Side-chain chemistry of a minibinder against a STAS/SEC14 domain

A surface that sets acidic and basic side chains among small hydrophobic patches poses a double problem: a binder must cover the nonpolar groups while giving polar partners to the charges it shields from water. Such a site occurs on a STAS/SEC14 domain-containing protein from Hymenobacteraceae. All structures and binding effects described here are predicted by computation, and none is measured.

Target sequence: MNIFHNSFIKLDYEPTTDVLSVNMPTVNVVNMSEVKHTLEIIVEHVRSYDVKRLLVDARKTEIEIDEDIYTAIVSEFSRSLMATRLQKVARIVSSSTVRENVVKKVYGENKLTLEFKNFTDIAPAMEWLVQRER

Starting minibinder: SEAEDRFERLAERYVRPLREEYRRRIGGVDDPELDRRFDGLFRKAFYRVMARYSGDDADAVEMFEEFKELLDDDIDDLLAWLEQQ

Predicted complex (target, then binder):
């Protein structure tokens, strides 16, 4: 069900699986402040709904800002998520090995409280997100 | 529907004293972030029960009993997590 939308994102939450889904926009110099605000909105909803599983659809996302600036944005987002009870993040990507490395590195360094995995399709991402841990 | 309206009234009546107890247990008199977490857990439990509703599934009492269990469990889990921080 939709729990938030604006001109940049739509947050869809499925209570039975506890999965929050978001489609991420392209990041550029013009919209960077809105993207940072959008990431804060995602964290707020993860915290308020005590979300355990996050699906980030980044297939249409292009990163058109300096890598150091993008790394700082992703690092702050990751740190904010680590302060919640979030357990799993699935990210769906289409290309761009450079931007992939930034996100993988940030989450690899901070994965003490959550699991992170990249996918190219929704179905395997959802399967991984909802599988029971033993 | 009538069952949904009755369930909502039962849920809101249950939550009123529980919110006061939650605030007392977390030691914060005026902590808006922790109040937002309580409200989020309430909505989460409420939407989970509402999502299971379809046609002739459950009456208001069954919906309310499931809601209480889901909410109480989530509150206990959150409080236990907060003590470990």
């Amino acid at each position: 069900m939709n729990i938030f939308h604006n001109s940049f994102i739509k947050l869809d939450y499925e209570p039975t699986t506890d999965v929050l889904s978001v489609n991420m926009p392209t990041v550029n110099v013009v919209n960077m402040s809105e993207v940072k605000h959008t990431l804060e909105i995602i964290v707020e909803h993860v915290r308020s709904y005590d979300v355990k599983r996050l699906l980030v659809d980044a297939r249409k996302t292009e990163i058109e800002i300096d890598e150091d600036i993008y790394t700082a944005i992703v690092s702050e987002f990751s740190r904010s998520l680590m302060a919640t009870r979030l357990q799993k993040v699935a990210r769906i990507v289409s290309s761009s090995t450079v931007r992939e490395n930034v996100v993988k590195k940030v989450y690899g360094e901070n994965k003490l409280t959550l699991e992170f995995k990249n996918f190219t399709d929704i179905a395997p991402a959802m399967e991984w997100l909802v599988q029971r841990e033993r | 529907s009538e069952a949904e309206d009755r369930f909502e009234r039962l849920a809101e009546r249950y939550v009123r004293p529980l919110r006061e107890e939650y605030r007392r247990r977390i030691g914060g008199v005026d902590d808006p972030e922790l109040d937002r977490r309580f409200d989020g857990l309430f909505r989460k439990a409420f939407y989970r029960v509402m999502a299971r509703y379809s046609g002739d599934d459950a009456d208001a009492v069954e919906m309310f009993e499931e809601f209480k269990e889901l909410l109480d469990d989530d509150i206990d889990d959150l409080l236990a997590w907060l003590e470990q921080q």

The binder meets the target through helices 2 and 3. Each variant is built on and compared with the template, the best design so far, which changes only when a variant improves on it.

The first variant combines L41N and Y47Q in helix 2. L41 packs against target D50 and shares a backbone hydrogen bond with target S48, while Y47 rests on target M1 and P15. The pair is predicted to be damaging. No reliable binding arrangement emerges, perhaps because small amides replace nonpolar packing surface.

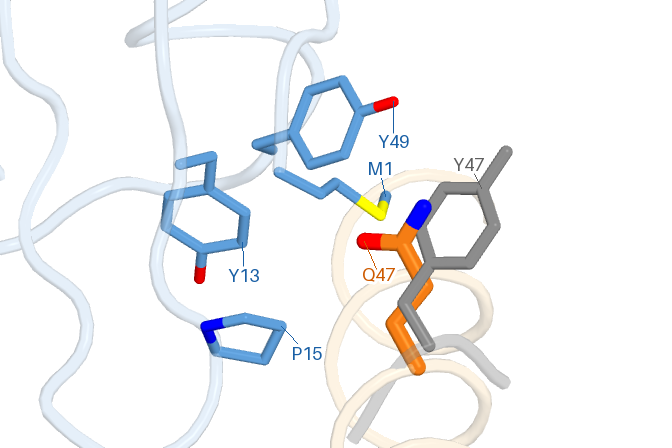
Y47Q near target M1, Y13, P15 and Y49, with the old side chain gray, the new one orange and target residues blue. Each close-up shows one of several predicted models, with close polar atoms joined by dashes; the discussion ignores those that don't recur across predictions.

K44L is paired with Y47T, which again alters the contact with target M1 and P15. K44 forms a salt bridge with target D18, hydrogen-bonds to the backbone of target Y49 and D50, and packs on Y49. Predicted affinity decreases, and the binder cannot be placed with confidence. Leucine cannot supply the lysine's polar bonds and threonine has little reach, so either may be responsible.

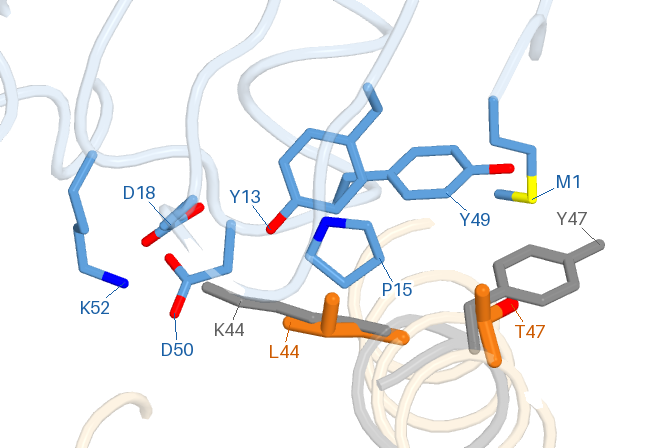
K44L and Y47T beside target M1, P15, D18, Y49 and D50.

E33I replaces a salt-bridge partner of target R47, and D74E lengthens a helix 3 residue that grazes target R85. The combination is predicted to be tolerated. I33 still packs on R47, while E74 forms salt bridges with target K52 and R85 but approaches the like charge of target D50. Gains and losses may cancel, and the template is unchanged.

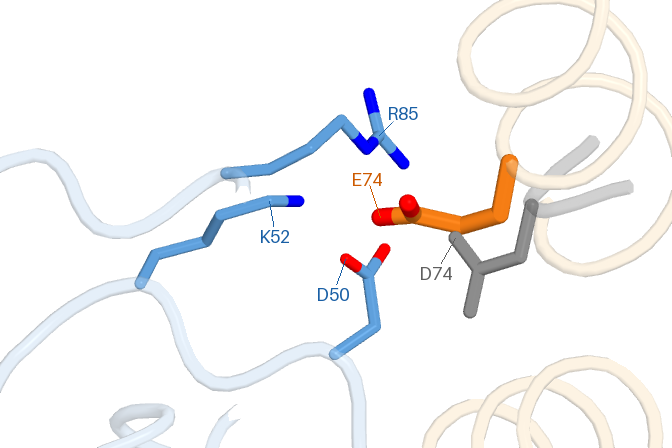
D74E with target D50, K52 and R85.

R37Y and W81E alter an arginine lying against target R47, despite their like charges, and a tryptophan packed on target A83 and R85. The calculation disfavors this variant and finds no dependable pose. Exchanging a broad ring for a carboxylate plausibly costs packing, although the two mutations cannot be separated.

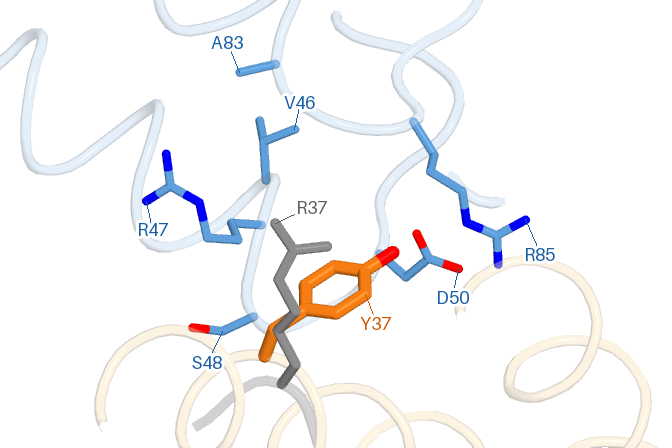
R37Y, laid onto the earlier design's pose, near target R47, S48 and D50.

R23S changes a helix 1 residue with no steady target contact. The modelled interface improves greatly, and this variant becomes the template. S23 also stays clear of the target, so the effect is presumably indirect. Binder R37 now packs on target S48, R43 hydrogen-bonds to target Y49 and D77 pairs with target R85, while L41 leaves target D50.

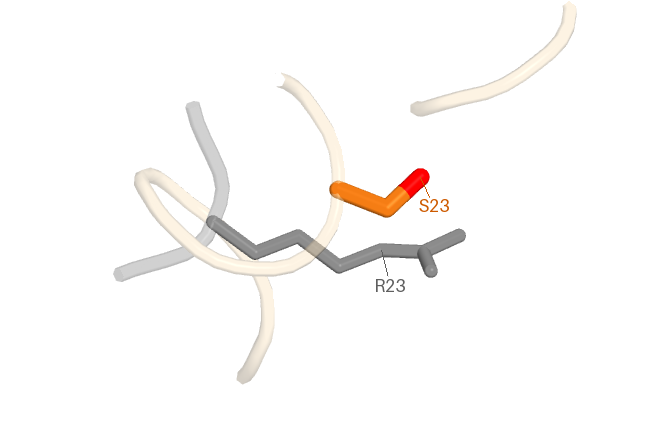
R23S, with no target residue close enough to draw.

L78V shortens a helix 3 residue that now only brushes target D50 and R85. It is predicted to be strongly advantageous and is carried forward. V78 packs on D50 and binder E33 settles against target R47, although the new R37 and D77 contacts lapse. The smaller side chain may let the helix sit more snugly.

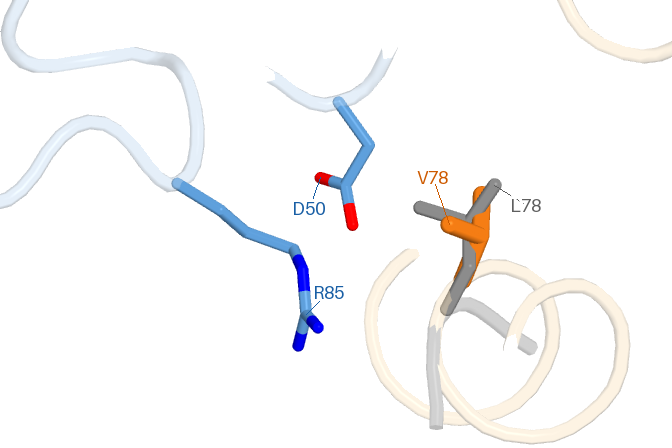
L78V with target D50 and R85.

E12R in helix 1 and V61E in helix 3 involve residues without lasting target contacts. Predicted affinity increases, and both join the template. Neither new side chain engages the target, so contacts do not explain the gain.

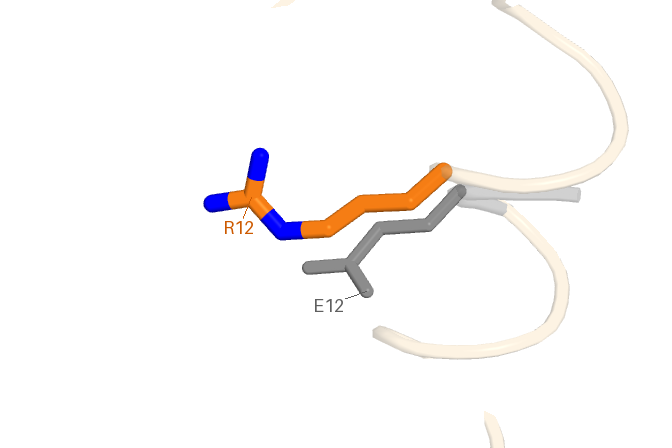
E12R, with no target residue within drawing range.

G40L and L41F add bulk where G40 skims target S48 and Y49 and the L41 backbone bonds to S48. Together they are predicted to destabilize the complex severely. No convincing pose remains, suggesting that one or both large groups crowd this close approach.

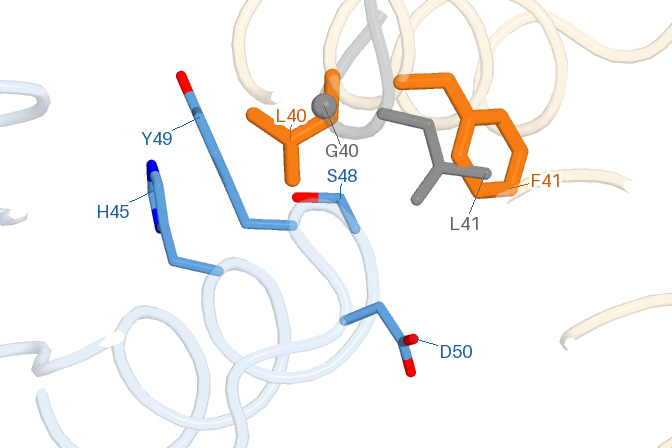
G40L and L41F, laid onto the earlier design's pose, near target H45, S48, Y49 and D50.

R48L replaces a helix 2 arginine that packs on target P15. The modelled interface deteriorates sharply. L48 touches target P15 and T16, but the binder shifts, losing the L41 backbone bond and the packing of K44 on target Y49. The long, flexible arginine seems to suit the original placement better than a branched leucine.

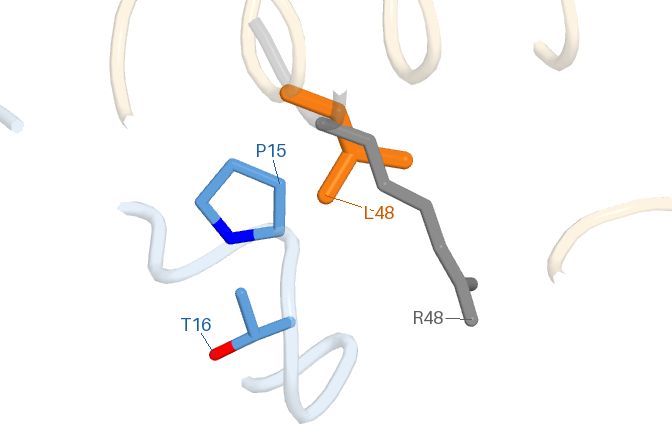
R48L with target P15 and T16.

R37T and W81L shorten the residues lying on target R47 and on target A83, T84 and R85, respectively. The calculation strongly disfavors them. T37 merely grazes target S48, L81 retains only R85, and binder E33 stops packing on R47. Reduced coverage at either position could explain the loss.

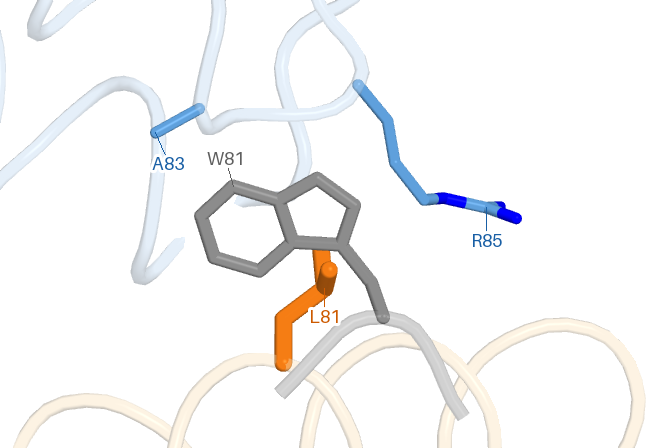
W81L near target A83 and R85, with the old binder laid onto the new pose.

R43V changes a helix 2 residue packed on target Y49. Predicted affinity is essentially unchanged, and the template stands. V43 touches target M1 and Y49, while the L41 backbone bond and K44 packing on Y49 disappear. Nonpolar contact appears to serve here without a charge.

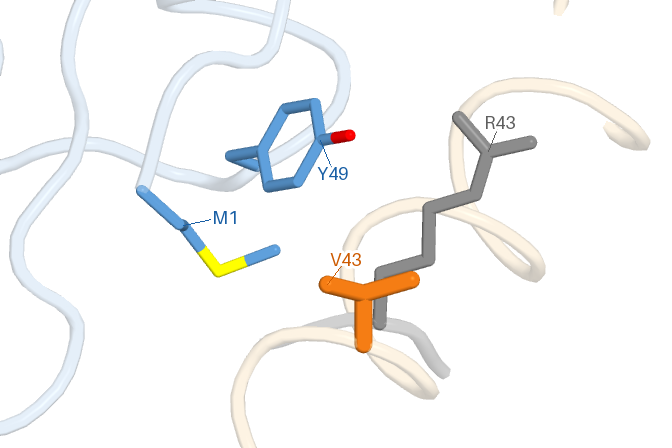
R43V with target M1 and Y49.

G40N adds an amide where glycine lightly touches target S48 and Y49. It is predicted to be tolerated, but is not retained. N40 packs on and hydrogen-bonds to both, and binder K44 gains a bond to target Y13. Lost contacts from binder E33, L41 and R43 may offset these additions.

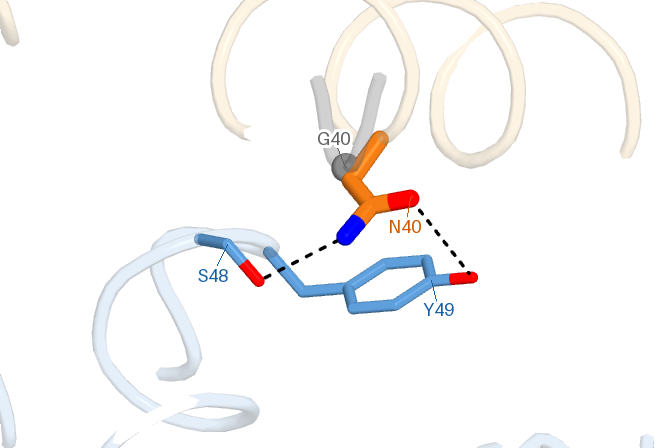
G40N with target S48 and Y49.

L41Y and R43M alter the residues that meet the target S48 backbone and Y49, respectively. Predicted affinity decreases steeply. M43 spreads over target M1, Y13, P15 and Y49, and Y41 packs on target D50, but the backbone bond is lost and binder V78 leaves D50. The tyrosine may displace V78, though methionine could also contribute.

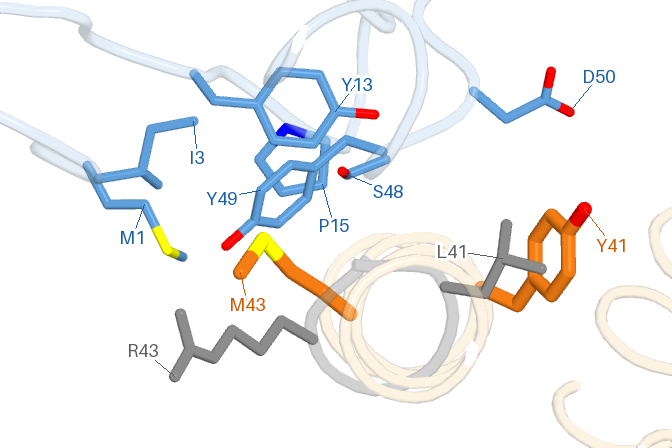
R43M and L41Y among target M1, Y13, P15, S48, Y49 and D50.

Y47L and A51V change helix 2 residues that rest on target M1 and graze target T16, respectively. The calculation is indifferent, leaving the template in place. L47 packs on target M1 and P15, and V51 brushes P15 and T16. Given the earlier glutamine and threonine variants, hydrophobic surface may matter more at binder position 47 than the ring itself.

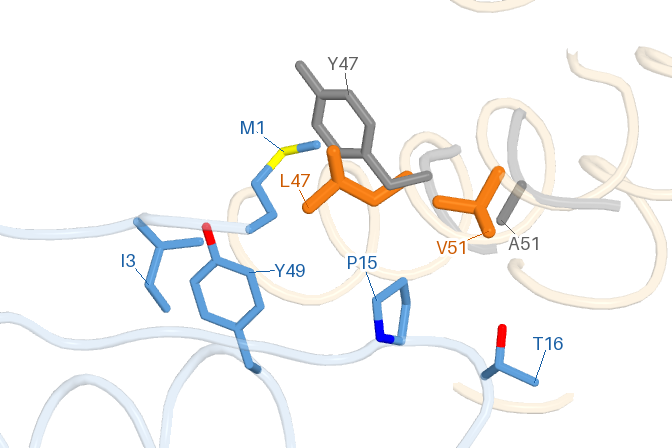
Y47L and A51V near target M1, P15, T16 and Y49.

R37Y returns with D77Q, replacing the arginine against target R47 and an aspartate at the fringe of target R85. The pair is predicted to be highly damaging. Y37 packs on R47 and Q77 hydrogen-bonds to R85, but binder E33 loses its R47 packing and D74 nears target D50. That repulsion, or the loss of an acid near R85, may outweigh the new bond.

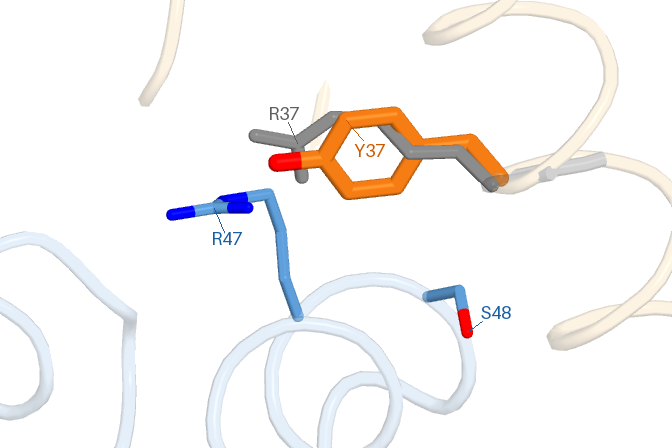
R37Y with target R47 and S48.

L41S and W81E remove the leucine whose backbone bonds to target S48 and the ring covering target A83, T84 and R85. The modelled interface deteriorates drastically, leaving no well-defined pose. Loss of nonpolar bulk is a likely cause, though neither mutation is isolated.

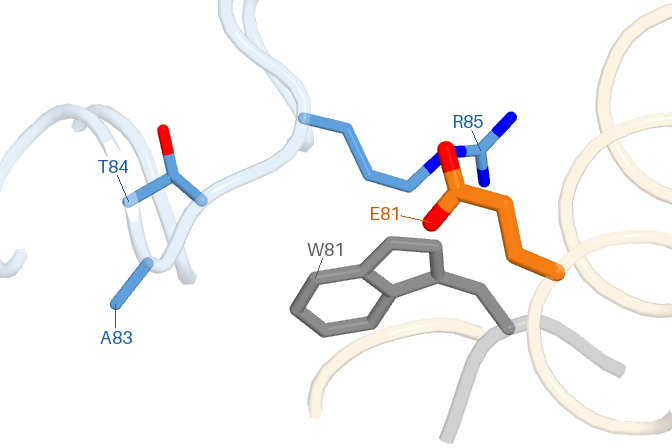
W81E near target A83, T84 and R85.

A51G deletes a methyl group in slight contact with target T16. The change is predicted to be neutral and is not adopted. G51 has no steady target contact, suggesting that this edge contributes little.

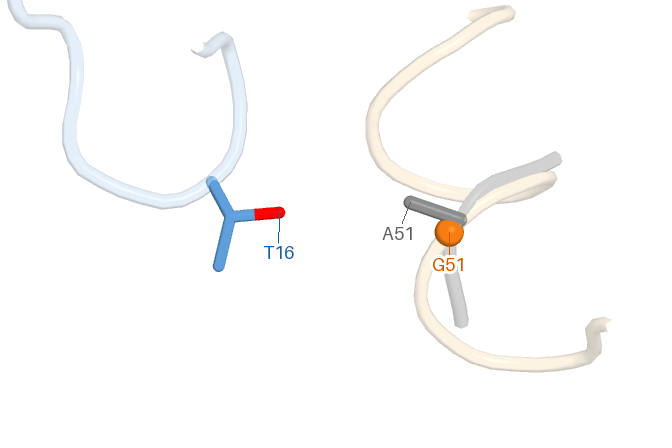
A51G beside target T16.

Y14E in helix 1 and R52A in helix 2 replace residues that make no persistent target contact. The calculation favors the pair, which enters the template. Both positions remain off the interface, but binder Y47 now also packs on target P15 and Y49, possibly through a small adjustment of the helices.

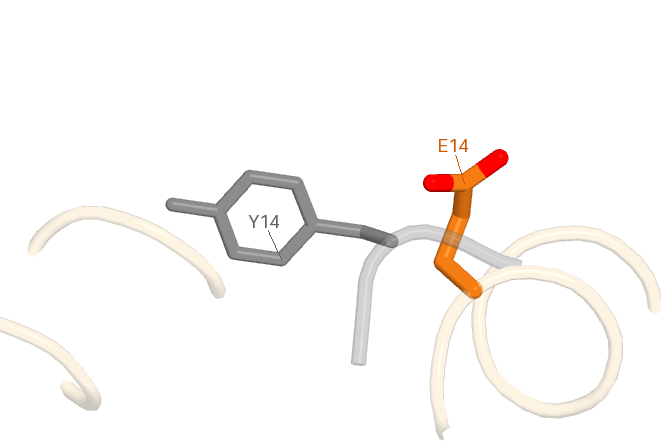
Y14E, with the old binder laid onto the new pose and no target residue near enough to draw.

K44G removes the lysine that packs on target Y13 and Y49, pairs with target D18 and bonds to the backbone of target Y49 and D50. It is predicted to destabilize the complex profoundly. No trustworthy pose survives. Glycine may weaken the helix, but together with the leucine-containing variant, the result points to the lysine's polar bonds as an anchor.

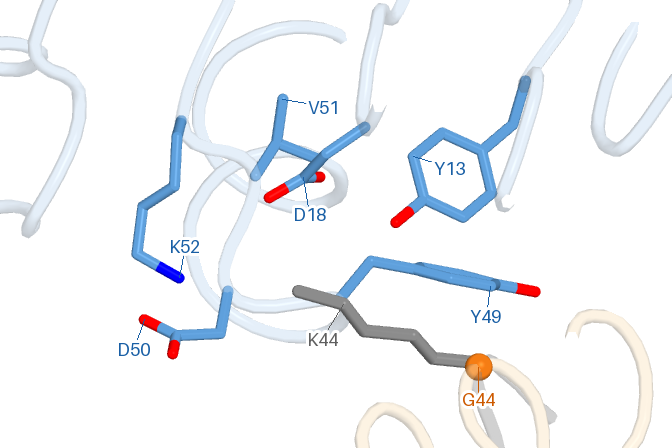
K44G among target Y13, D18, Y49, D50 and K52.

The best design overall carries E12R, Y14E, R23S, R52A, V61E and L78V. Its interface is modelled with confidence and is predicted to be far better than the starting one.

Final sequence: SEAEDRFERLARREVRPLREEYSRRIGGVDDPELDRRFDGLFRKAFYRVMAAYSGDDADAEEMFEEFKELLDDDIDDVLAWLEQQ

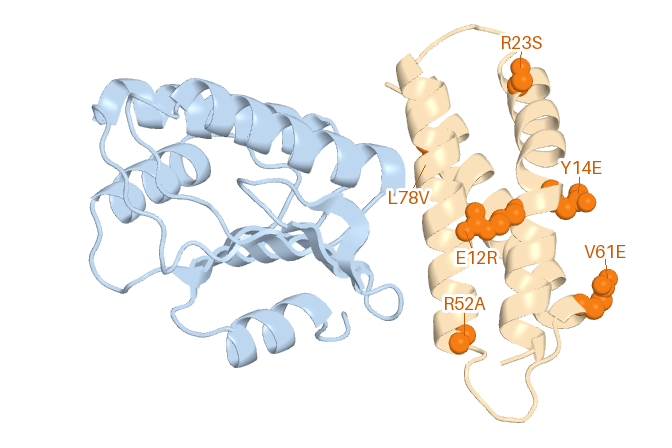
The final complex, with the target pale blue, the binder pale orange and side chains that differ from the start as orange spheres.

The predictions favor a binder with lysine at position 44, reaching target D18 and the backbone of target Y49 and D50. Around it, they favor arginine at binder position 48 against target P15, a sizeable hydrophobe at 47 over target M1 and P15, and a compact valine at 78 against target D50. Binder E33 and R36 supply salt bridges to target R47 and E44, respectively, although the first appears replaceable.

Binder R37, L41 and W81 are best retained: every variant altering them is disfavored, though always with a second mutation present. Binder positions 40, 43 and 51 accept some modest substitutions, and positions away from the interface offer predicted gains. The changes to avoid are removing K44, placing leucine at 48, crowding positions 40 and 41 with bulky groups, and stripping nonpolar surface from 47 or 81.